Nanobody variants against a recombinase

Target, a recombinase: MTLHNSTGKATKAQQARFERIKEIGCICCLKTLYVYEPPEIHHITDCGRRRGHDYTIGLCPWHHRGVSILPVQMAELAMGPSLARGAKPFRAHWGTDDELLAEQNRLIGVAA

Starting nanobody binder, numbered sequentially along the chain: QVQLVETGGGLVQAGGSLRLSCAASGNIGIILAMGWFRQAPGKQRELVAAINLFGGTVYADSVKGRFTISRDNTKGSVYLQMNSLKPEDTAVYYCAAYISFFGLPSQYYWGRGTQVTVSS

Here is the predicted structure of the unmutated complex.
């Protein structure tokens, strides 16, 4: 019997992963600005399906969902491209899913 | 606590110039972006110009070529040079800043505004 829940319940190790991601902050805010922004857990997908709780990165509401208290023009000026405003320009600027995942794992102390 | 203080507003004749200044006080963080918004009577507040930490800028189409934004990052100040002023530039001008604080989420701040009036 195959469990269909694409994100299922996280293990204790995966819950600890999420806590470390939250402590590190948004990976995009860290990469060029060295600032902390509280992240949301973004599950990397493959063909529209989540790959699981080990394939996660931290993105703040702007970088993840394009949500900010700033007007959009000022938010993009201040923080760079958002994933929600286009995956291609986001990846061109910040890196591919695999590159961002590898950097996230390095920051939280998990082997690439 | 951060306070933004605008100066330089006033009454000027059409075709004239004004220079607005905005200083952030109490700032212990990184100013990621600063800018100017304006609100004319009966209109929505609109972005006029903004500048980021790296010198990147954005301007409203209505002010391109006439207004210039600049900054002094060491003082947390932003300036708006307004040339070739028109009566339609009449508004309250508000300074705004997006500021990152160590260990805390970034915060968005507004000044109290300064009146700019352009007479014909």
């Amino acid at each position: 019997m195959t469990l269909h829940n694409s994100t299922g319940k996280a293990t204790k190790a995966q819950q600890a992963r999420f806590e470390r991601i939250k402590e590190i902050g948004c990976i995009c805010c860290l990469k060029t600005l060295y600032v902390y922004e509280p992240p949301e857990i973004h599950h990397i997908t493959d063909c529209g399906r989540r790959r699981g709780h080990d394939y996660t990165i931290g993105l703040c509401p702007w970088h993840h969902r394009g949500v900010s208290i700033l007007p959009v023009q000022m938010a993009e000026l201040a923080m760079g491209p958002s994933l929600a405003r286009g995956a291609k320009p986001f990846r061109a600027h910040w890196g591919t899913d695999d590159e961002l995942l590898a950097e996230q794992n390095r920051l939280i102390g998990v082997a690439a | 606590q951060v306070q933004l203080v605008e100066t330089g507003g006033g009454l000027v004749q059409a075709g004239g110039s004004l220079r607005l200044s905005c200083a952030a006080s109490g700032n212990i963080g990184i100013i990621l972006a600063m800018g100017w918004f304006r609100q004319a009577p009966g209109k929505q507040r609109e972005l006029v110009a903004a500048i980021n930490l790296f010198g990147g800028t954005v301007y409203a189409d209505s002010v391109k070529g006439r207004f210039t934004i600049s900054r002094d990052n060491t003082k947390g100040s932003v300036y708006l040079q307004m040339n070739s002023l028109k009566p339609e530039d009449t508004a309250v001008y508000y300074c705004a800043a997006y500021i990152s604080f160590f260990g805390l989420p970034s915060q968005y701040y507004w000044g109290r505004g300064t009146q700019v009036t352009v007479s014909s």

All structures and binding effects here are computed, not measured, and may be mistaken.

Variant 1 carries the binder mutations A50K and T57V, both in CDR2. Ala50 lightly brushes target Met74 and Leu77, and Thr57 just reaches Leu77. The pair makes predicted binding much weaker, so the starting nanobody remains the parent sequence. No reliable bound structure emerges, perhaps because a long, charged lysine fits poorly against two hydrophobic side chains.

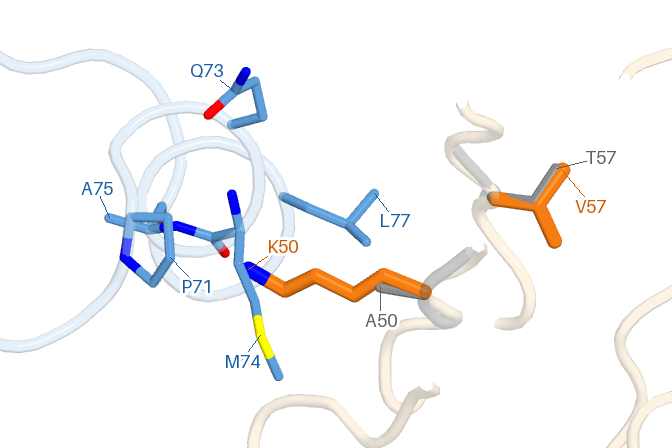
A50K and T57V laid onto the parent's pose, with old side chains gray, new ones orange, and target Pro71, Gln73, Met74, Ala75 and Leu77 blue. These views use one predicted model apiece and draw its polar contacts as dashes; a bond that most other predictions lack is treated as absent in the text.

Variant 2 combines L32F in CDR1 with G103Y in CDR3. Leu32 rests against target Val35, while Gly103 has no lasting contact. The modelled outcome for target engagement is a large loss, and both mutations are dropped. The binder cannot be placed with confidence; either new aromatic ring may be too bulky for its loop.

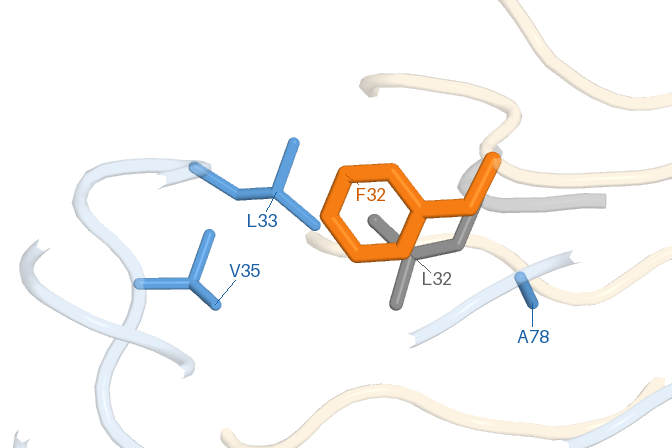
L32F with target Leu33, Val35 and Ala78.

Variant 3 makes A50L and I51L in CDR2, where Ala50 grazes target Met74 and Leu77, and Ile51 grazes Leu77. With these mutations, the predicted complex weakens sharply, and the parent sequence stays. There is no dependable pose. Leucine suits a hydrophobic patch chemically, so if position 50 is responsible, size is the likelier problem.

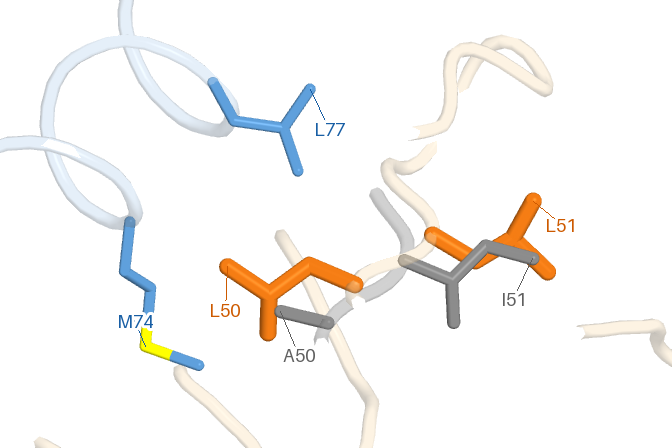
A50L and I51L with target Met74 and Leu77.

Variant 4 joins A50F and I51M, at those same lightly touching positions, with S100I in CDR3, where serine lies against target Val35. Together they make computed binding far weaker and are discarded. The binding geometry is unresolved. Crowding at position 50 is again plausible, though a branched isoleucine may also not fit where serine did.

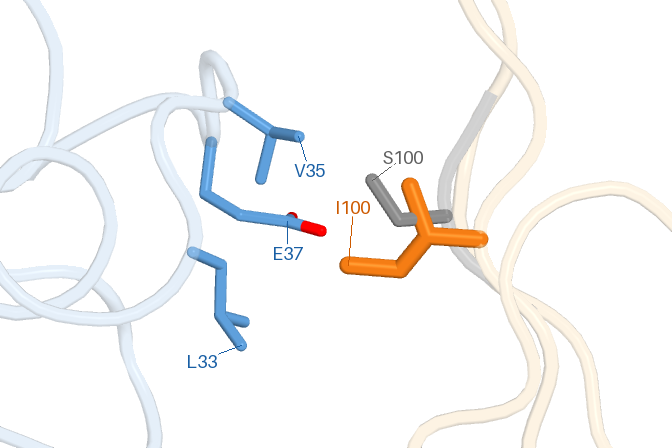
S100I with target Leu33, Val35 and Glu37.

Variant 5 introduces N52Y, Y98N and Y108F. In CDR2, Asn52 contacts target Leu77 and hydrogen-bonds to its backbone. In CDR3, Tyr98 meets target Leu70 and Met79, and Tyr108 covers target Ile69, Leu70 and Met74. The result for predicted engagement is a steep loss, and none is kept. No trustworthy pose remains. Removing the asparagine amide or the ring at 98 seems more disruptive than removing the hydroxyl at 108.

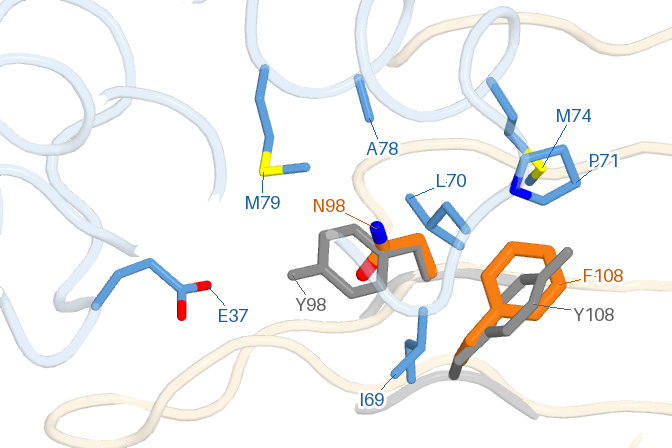
Y108F and Y98N laid onto the parent's pose, with target Glu37, Ile69, Leu70, Pro71, Met74, Ala78 and Met79.

Variant 6 pairs G35M in CDR1 with S106H in CDR3. Gly35 just reaches target Met74, and Ser106 hydrogen-bonds to target Glu37 through both backbone and side chain. Owing to the pair, the modelled complex weakens greatly, leaving the parent sequence unchanged. Its arrangement is uncertain. Methionine may overfill the space above glycine, and histidine may not reproduce serine's short polar link.

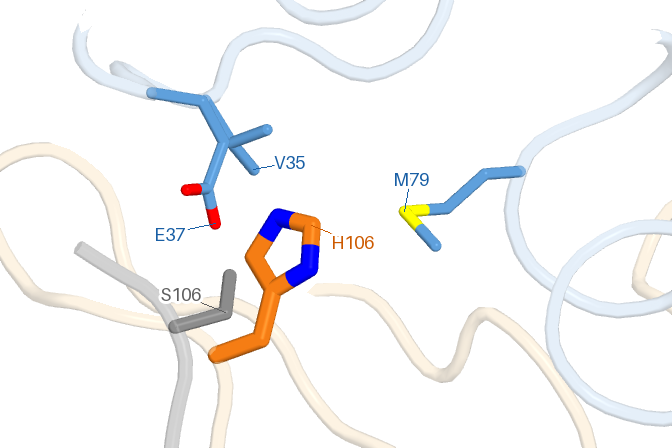
S106H with target Val35, Glu37 and Met79.

Variant 7 has A50R, near target Met74 and Leu77, and Y98A, which removes the ring lying on target Leu70 and Met79. These make expected binding much weaker and are set aside. No credible placement is found. Arginine could crowd one part of the hydrophobic surface while alanine leaves another uncovered.

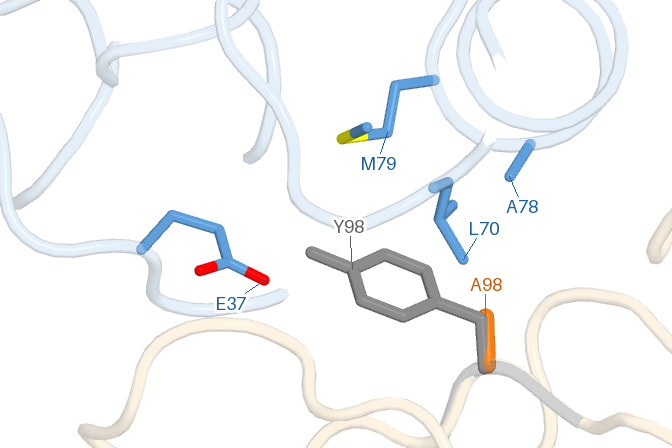
Y98A laid onto the parent's pose, with target Glu37, Leu70, Ala78 and Met79.

Variant 8 brings A33V in CDR1 and G103P in CDR3. Ala33 sits against target Ala78, and Gly103 has no regular partner. The predicted outcome for engagement is an improvement, and this becomes the parent sequence.

Val33 keeps target Ala78 and adds Met74, while Pro103 skims target Tyr36. Binder Val58 now meets target Leu77, and binder Phe102 meets target Val35 and Tyr36. In exchange, binder Tyr98 and Tyr108 leave target Met79 and Met74, respectively, and binder Ser106 loses its backbone bond to target Glu37. Valine may fill a small hydrophobic gap and proline may stiffen CDR3, but their contributions cannot be separated.

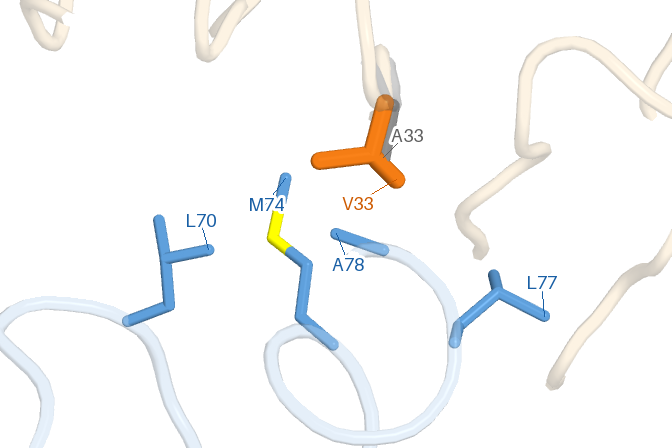
A33V with target Leu70, Met74, Leu77 and Ala78.

Variant 9 makes L32I in CDR1 and F54R in CDR2. In this parent, Leu32 touches target Leu33 and Val35, and Phe54 also lies on Leu33. With both mutations, the computed complex strengthens, and they are carried forward. Ile32 retains target Val35, Arg54 only brushes target Thr32 and Leu33, and binder Tyr98 gains packing against target Glu37. The contacts do not clearly explain the gain, though arginine may suit an exposed edge better than phenylalanine.

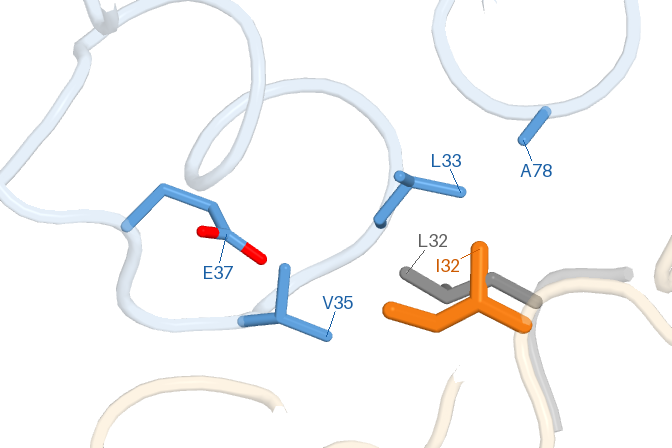
L32I with target Leu33, Val35, Glu37 and Ala78.

Variant 10 contains G35D, I51L and S106T. Gly35 and Ile51 lightly touch target Met74 and Leu77, respectively, and Ser106 hydrogen-bonds to target Glu37. The set makes predicted binding far weaker and is dropped. Without a reliable pose the cause is open, but burying aspartate beside methionine would be costly, and threonine's methyl could disturb the hydrogen bond.

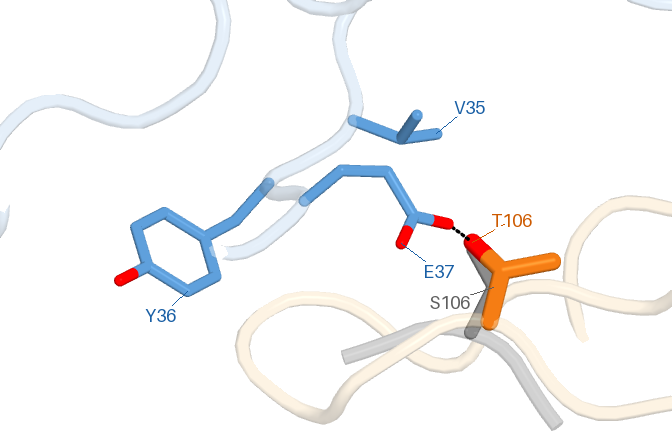
S106T with target Val35, Tyr36 and Glu37.

Variant 11 combines N52R, P103V and L104V. Asn52 holds target Leu77 by packing and a bond to its backbone, while Pro103 and Leu104 skim target Tyr36. The outcome for modelled engagement is a large loss, so the parent sequence stands. Arg52 still touches target Leu77 but lacks the hydrogen bond, and neither valine keeps a contact. Other packing shifts, with binder Leu47 leaving target Met74. The missing bond and a looser CDR3 are both plausible causes.

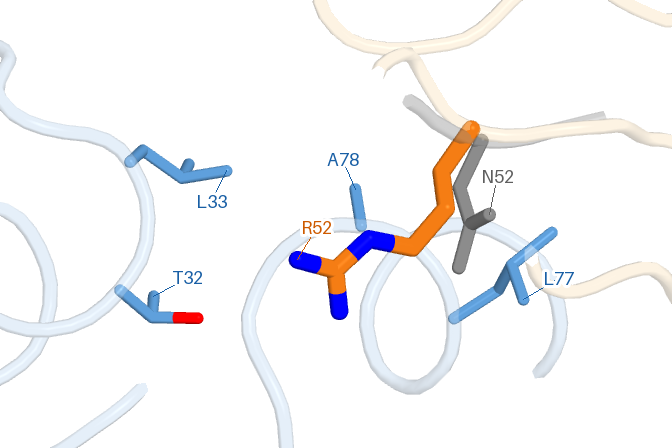
N52R with target Thr32, Leu33, Leu77 and Ala78.

Variant 12 carries G56W in CDR2 with F102W and P103L in CDR3. Gly56 grazes target Leu77, Phe102 rests on target Val35 and Tyr36, and Pro103 grazes Tyr36. Owing to these mutations, the predicted complex weakens markedly, and none is retained. Trp102 has no persistent contact, Trp56 and Leu103 remain marginal, and binder Tyr98 loses a hydrogen bond to target Glu37. The enlarged CDR3 tip probably seats less well.

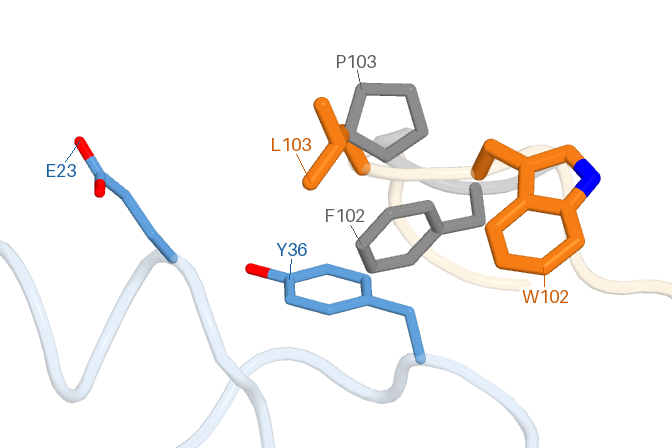
F102W and P103L, with the parent laid onto the variant's pose, and target Glu23 and Tyr36.

Variant 13 introduces I30N in CDR1 with L53S and G56D in CDR2. Ile30 has no stable contact, Leu53 just reaches target Leu33, and Gly56 just reaches target Leu77. The three make computed binding stronger and enter the parent sequence. Asn30 brushes target Leu33 and Val35, Ser53 has no steady partner, and Asp56 stays near target Leu77. Binder Val58 adds target Gln73. Polar side chains may suit these rim positions, although the contact changes are small.

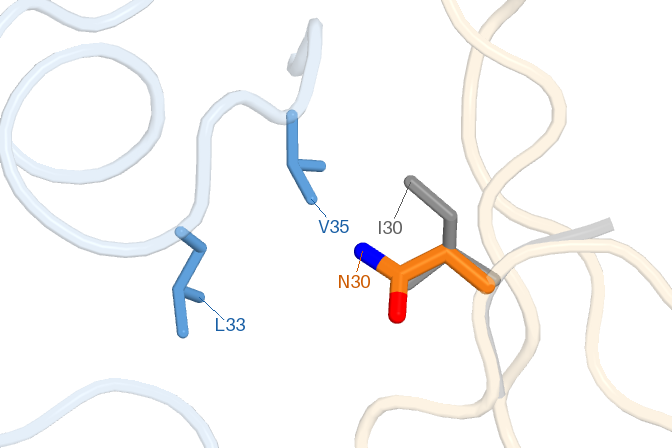
I30N with target Leu33 and Val35.

Variant 14 makes G35T, I51R and Y98F. Gly35 borders target Met74, Ile51 borders target Leu77, and Tyr98 lies on target Leu70 while hydrogen-bonding to Glu37. For predicted engagement the result is a heavy loss, and the variant is discarded. Thr35 presses on target Met74, Arg51 has no lasting contact, and Phe98 covers target Ile69 and Leu70 without the bond. Binder framework residues Phe37 and Leu47 both lose target Pro71. Threonine may wedge that surface away, and the missing tyrosine hydroxyl may also matter.

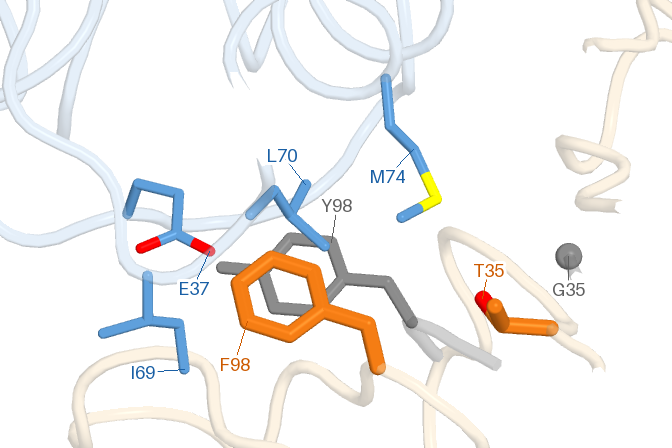
Y98F and G35T with target Glu37, Ile69, Leu70 and Met74.

Variant 15 has V58T, S100R and P103D. Val58 in CDR2 contacts target Gln73 and Leu77, Ser100 contacts target Val35, and Pro103 skims target Tyr36. With these changes the modelled complex weakens severely, and the parent sequence is kept. Thr58 scarcely reaches its partners, Arg100 stays on target Val35, and Asp103 loses touch. Binder Leu47 trades target Pro71 and Met74 for Gln73. Poorer hydrophobic packing and the loss of proline could each contribute.

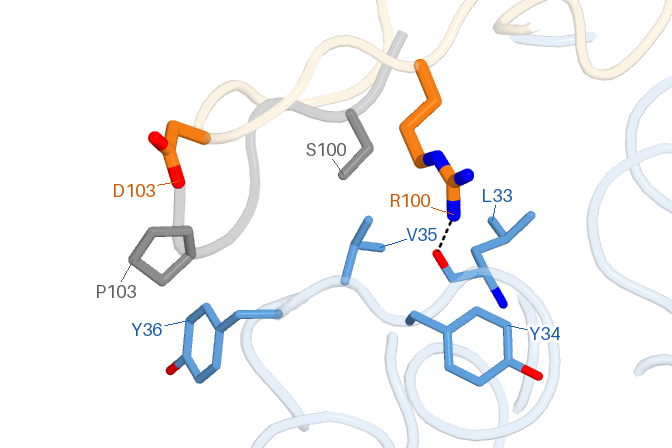
S100R and P103D with target Leu33, Tyr34, Val35 and Tyr36.

Variant 16 combines V58I, F102P and Y108L. Val58 lies on target Gln73 and Leu77, Phe102 on target Val35 and Tyr36, and Tyr108 on target Ile69 and Leu70. The mutations make predicted binding stronger and are adopted. Ile58 additionally reaches target Met74, Pro102 keeps target Tyr36, and Leu108 keeps both partners. Binder Tyr98 gains target Ile69 and Met79 but loses its bond to Glu37, so that bond appears dispensable here. Closer hydrophobic fit and a stiffer loop are possible reasons.

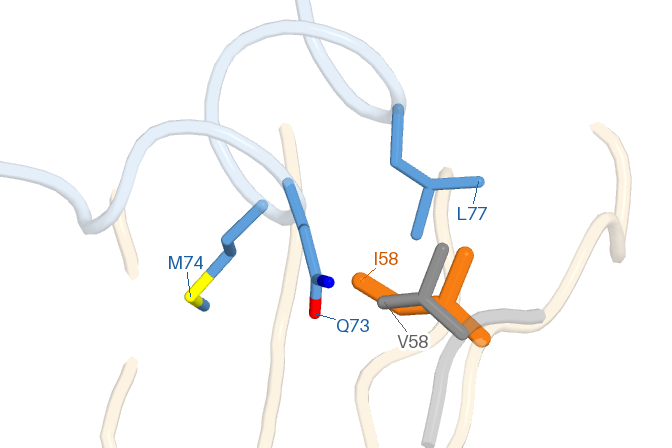
V58I with target Gln73, Met74 and Leu77.

Variant 17 pairs G29S in CDR1 with F101R in CDR3. Neither original residue touches the target consistently. The computed outcome for engagement is an improvement, and both are kept. The new residues also lack steady contacts, but binder Ser100 gains a hydrogen bond to the backbone of target Tyr36, while binder Asn30 loses packing on target Val35. The effect is presumably indirect, perhaps through loop shape.

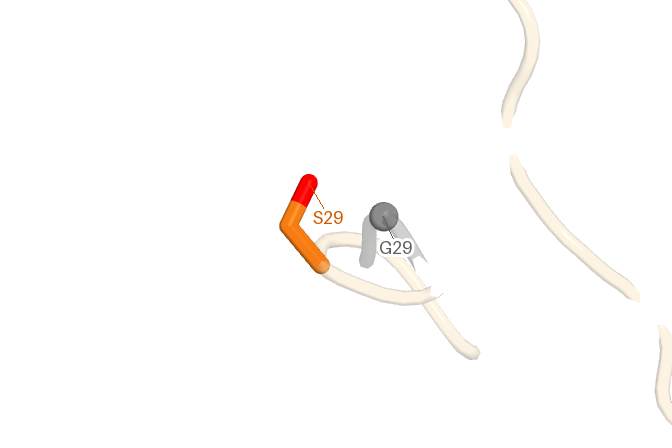
G29S, with no target residue close enough to be drawn.

Variant 17 is the best design overall, with a confidently modelled interface and far better predicted binding than the start. It carries G29S, I30N, L32I, A33V, L53S, F54R, G56D, V58I, F101R, F102P, G103P and Y108L.

Final sequence: QVQLVETGGGLVQAGGSLRLSCAASGNISNIIVMGWFRQAPGKQRELVAAINSRGDTIYADSVKGRFTISRDNTKGSVYLQMNSLKPEDTAVYYCAAYISRPPLPSQLYWGRGTQVTVSS

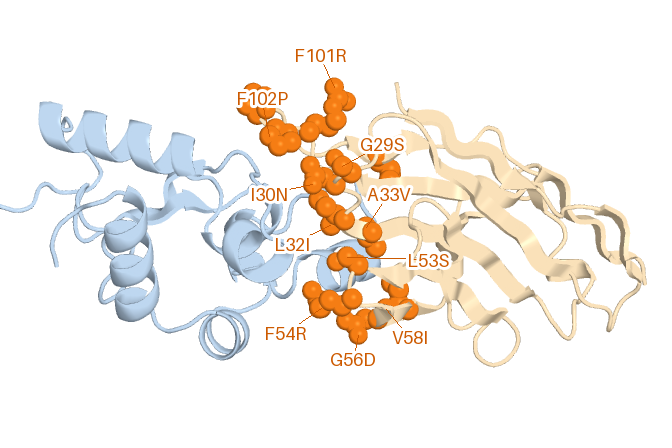
The final complex, with the target pale blue, the binder pale orange and side chains that differ from the start as orange spheres.

The predictions favor a close hydrophobic fit over the target stretch from Ile69 to Met79. Binder Val33, Phe37, Leu47, Ala50 and Ile58 surround target Met74, while binder Tyr98 and Leu108 cover target Ile69 and Leu70. Small polar side chains supply the hydrogen bonds: binder Asn52 and Ser100 to the backbones of target Leu77 and Tyr36, respectively, and binder Ser106 to target Glu37. Alongside them, binder Ile32, Pro102 and Pro105 rest on target Leu33, Tyr36 and Pro38. The favored binder also has proline at 103 and polar residues at peripheral positions 29, 30, 53, 54, 56 and 101.

The predictions argue against enlarging binder Gly35 or Ala50, putting bulkier residues in place of Asn52, Ser100 or Ser106, and replacing Tyr98 or Pro103. Every variant changes several residues together, so each of these single-position preferences remains an inference.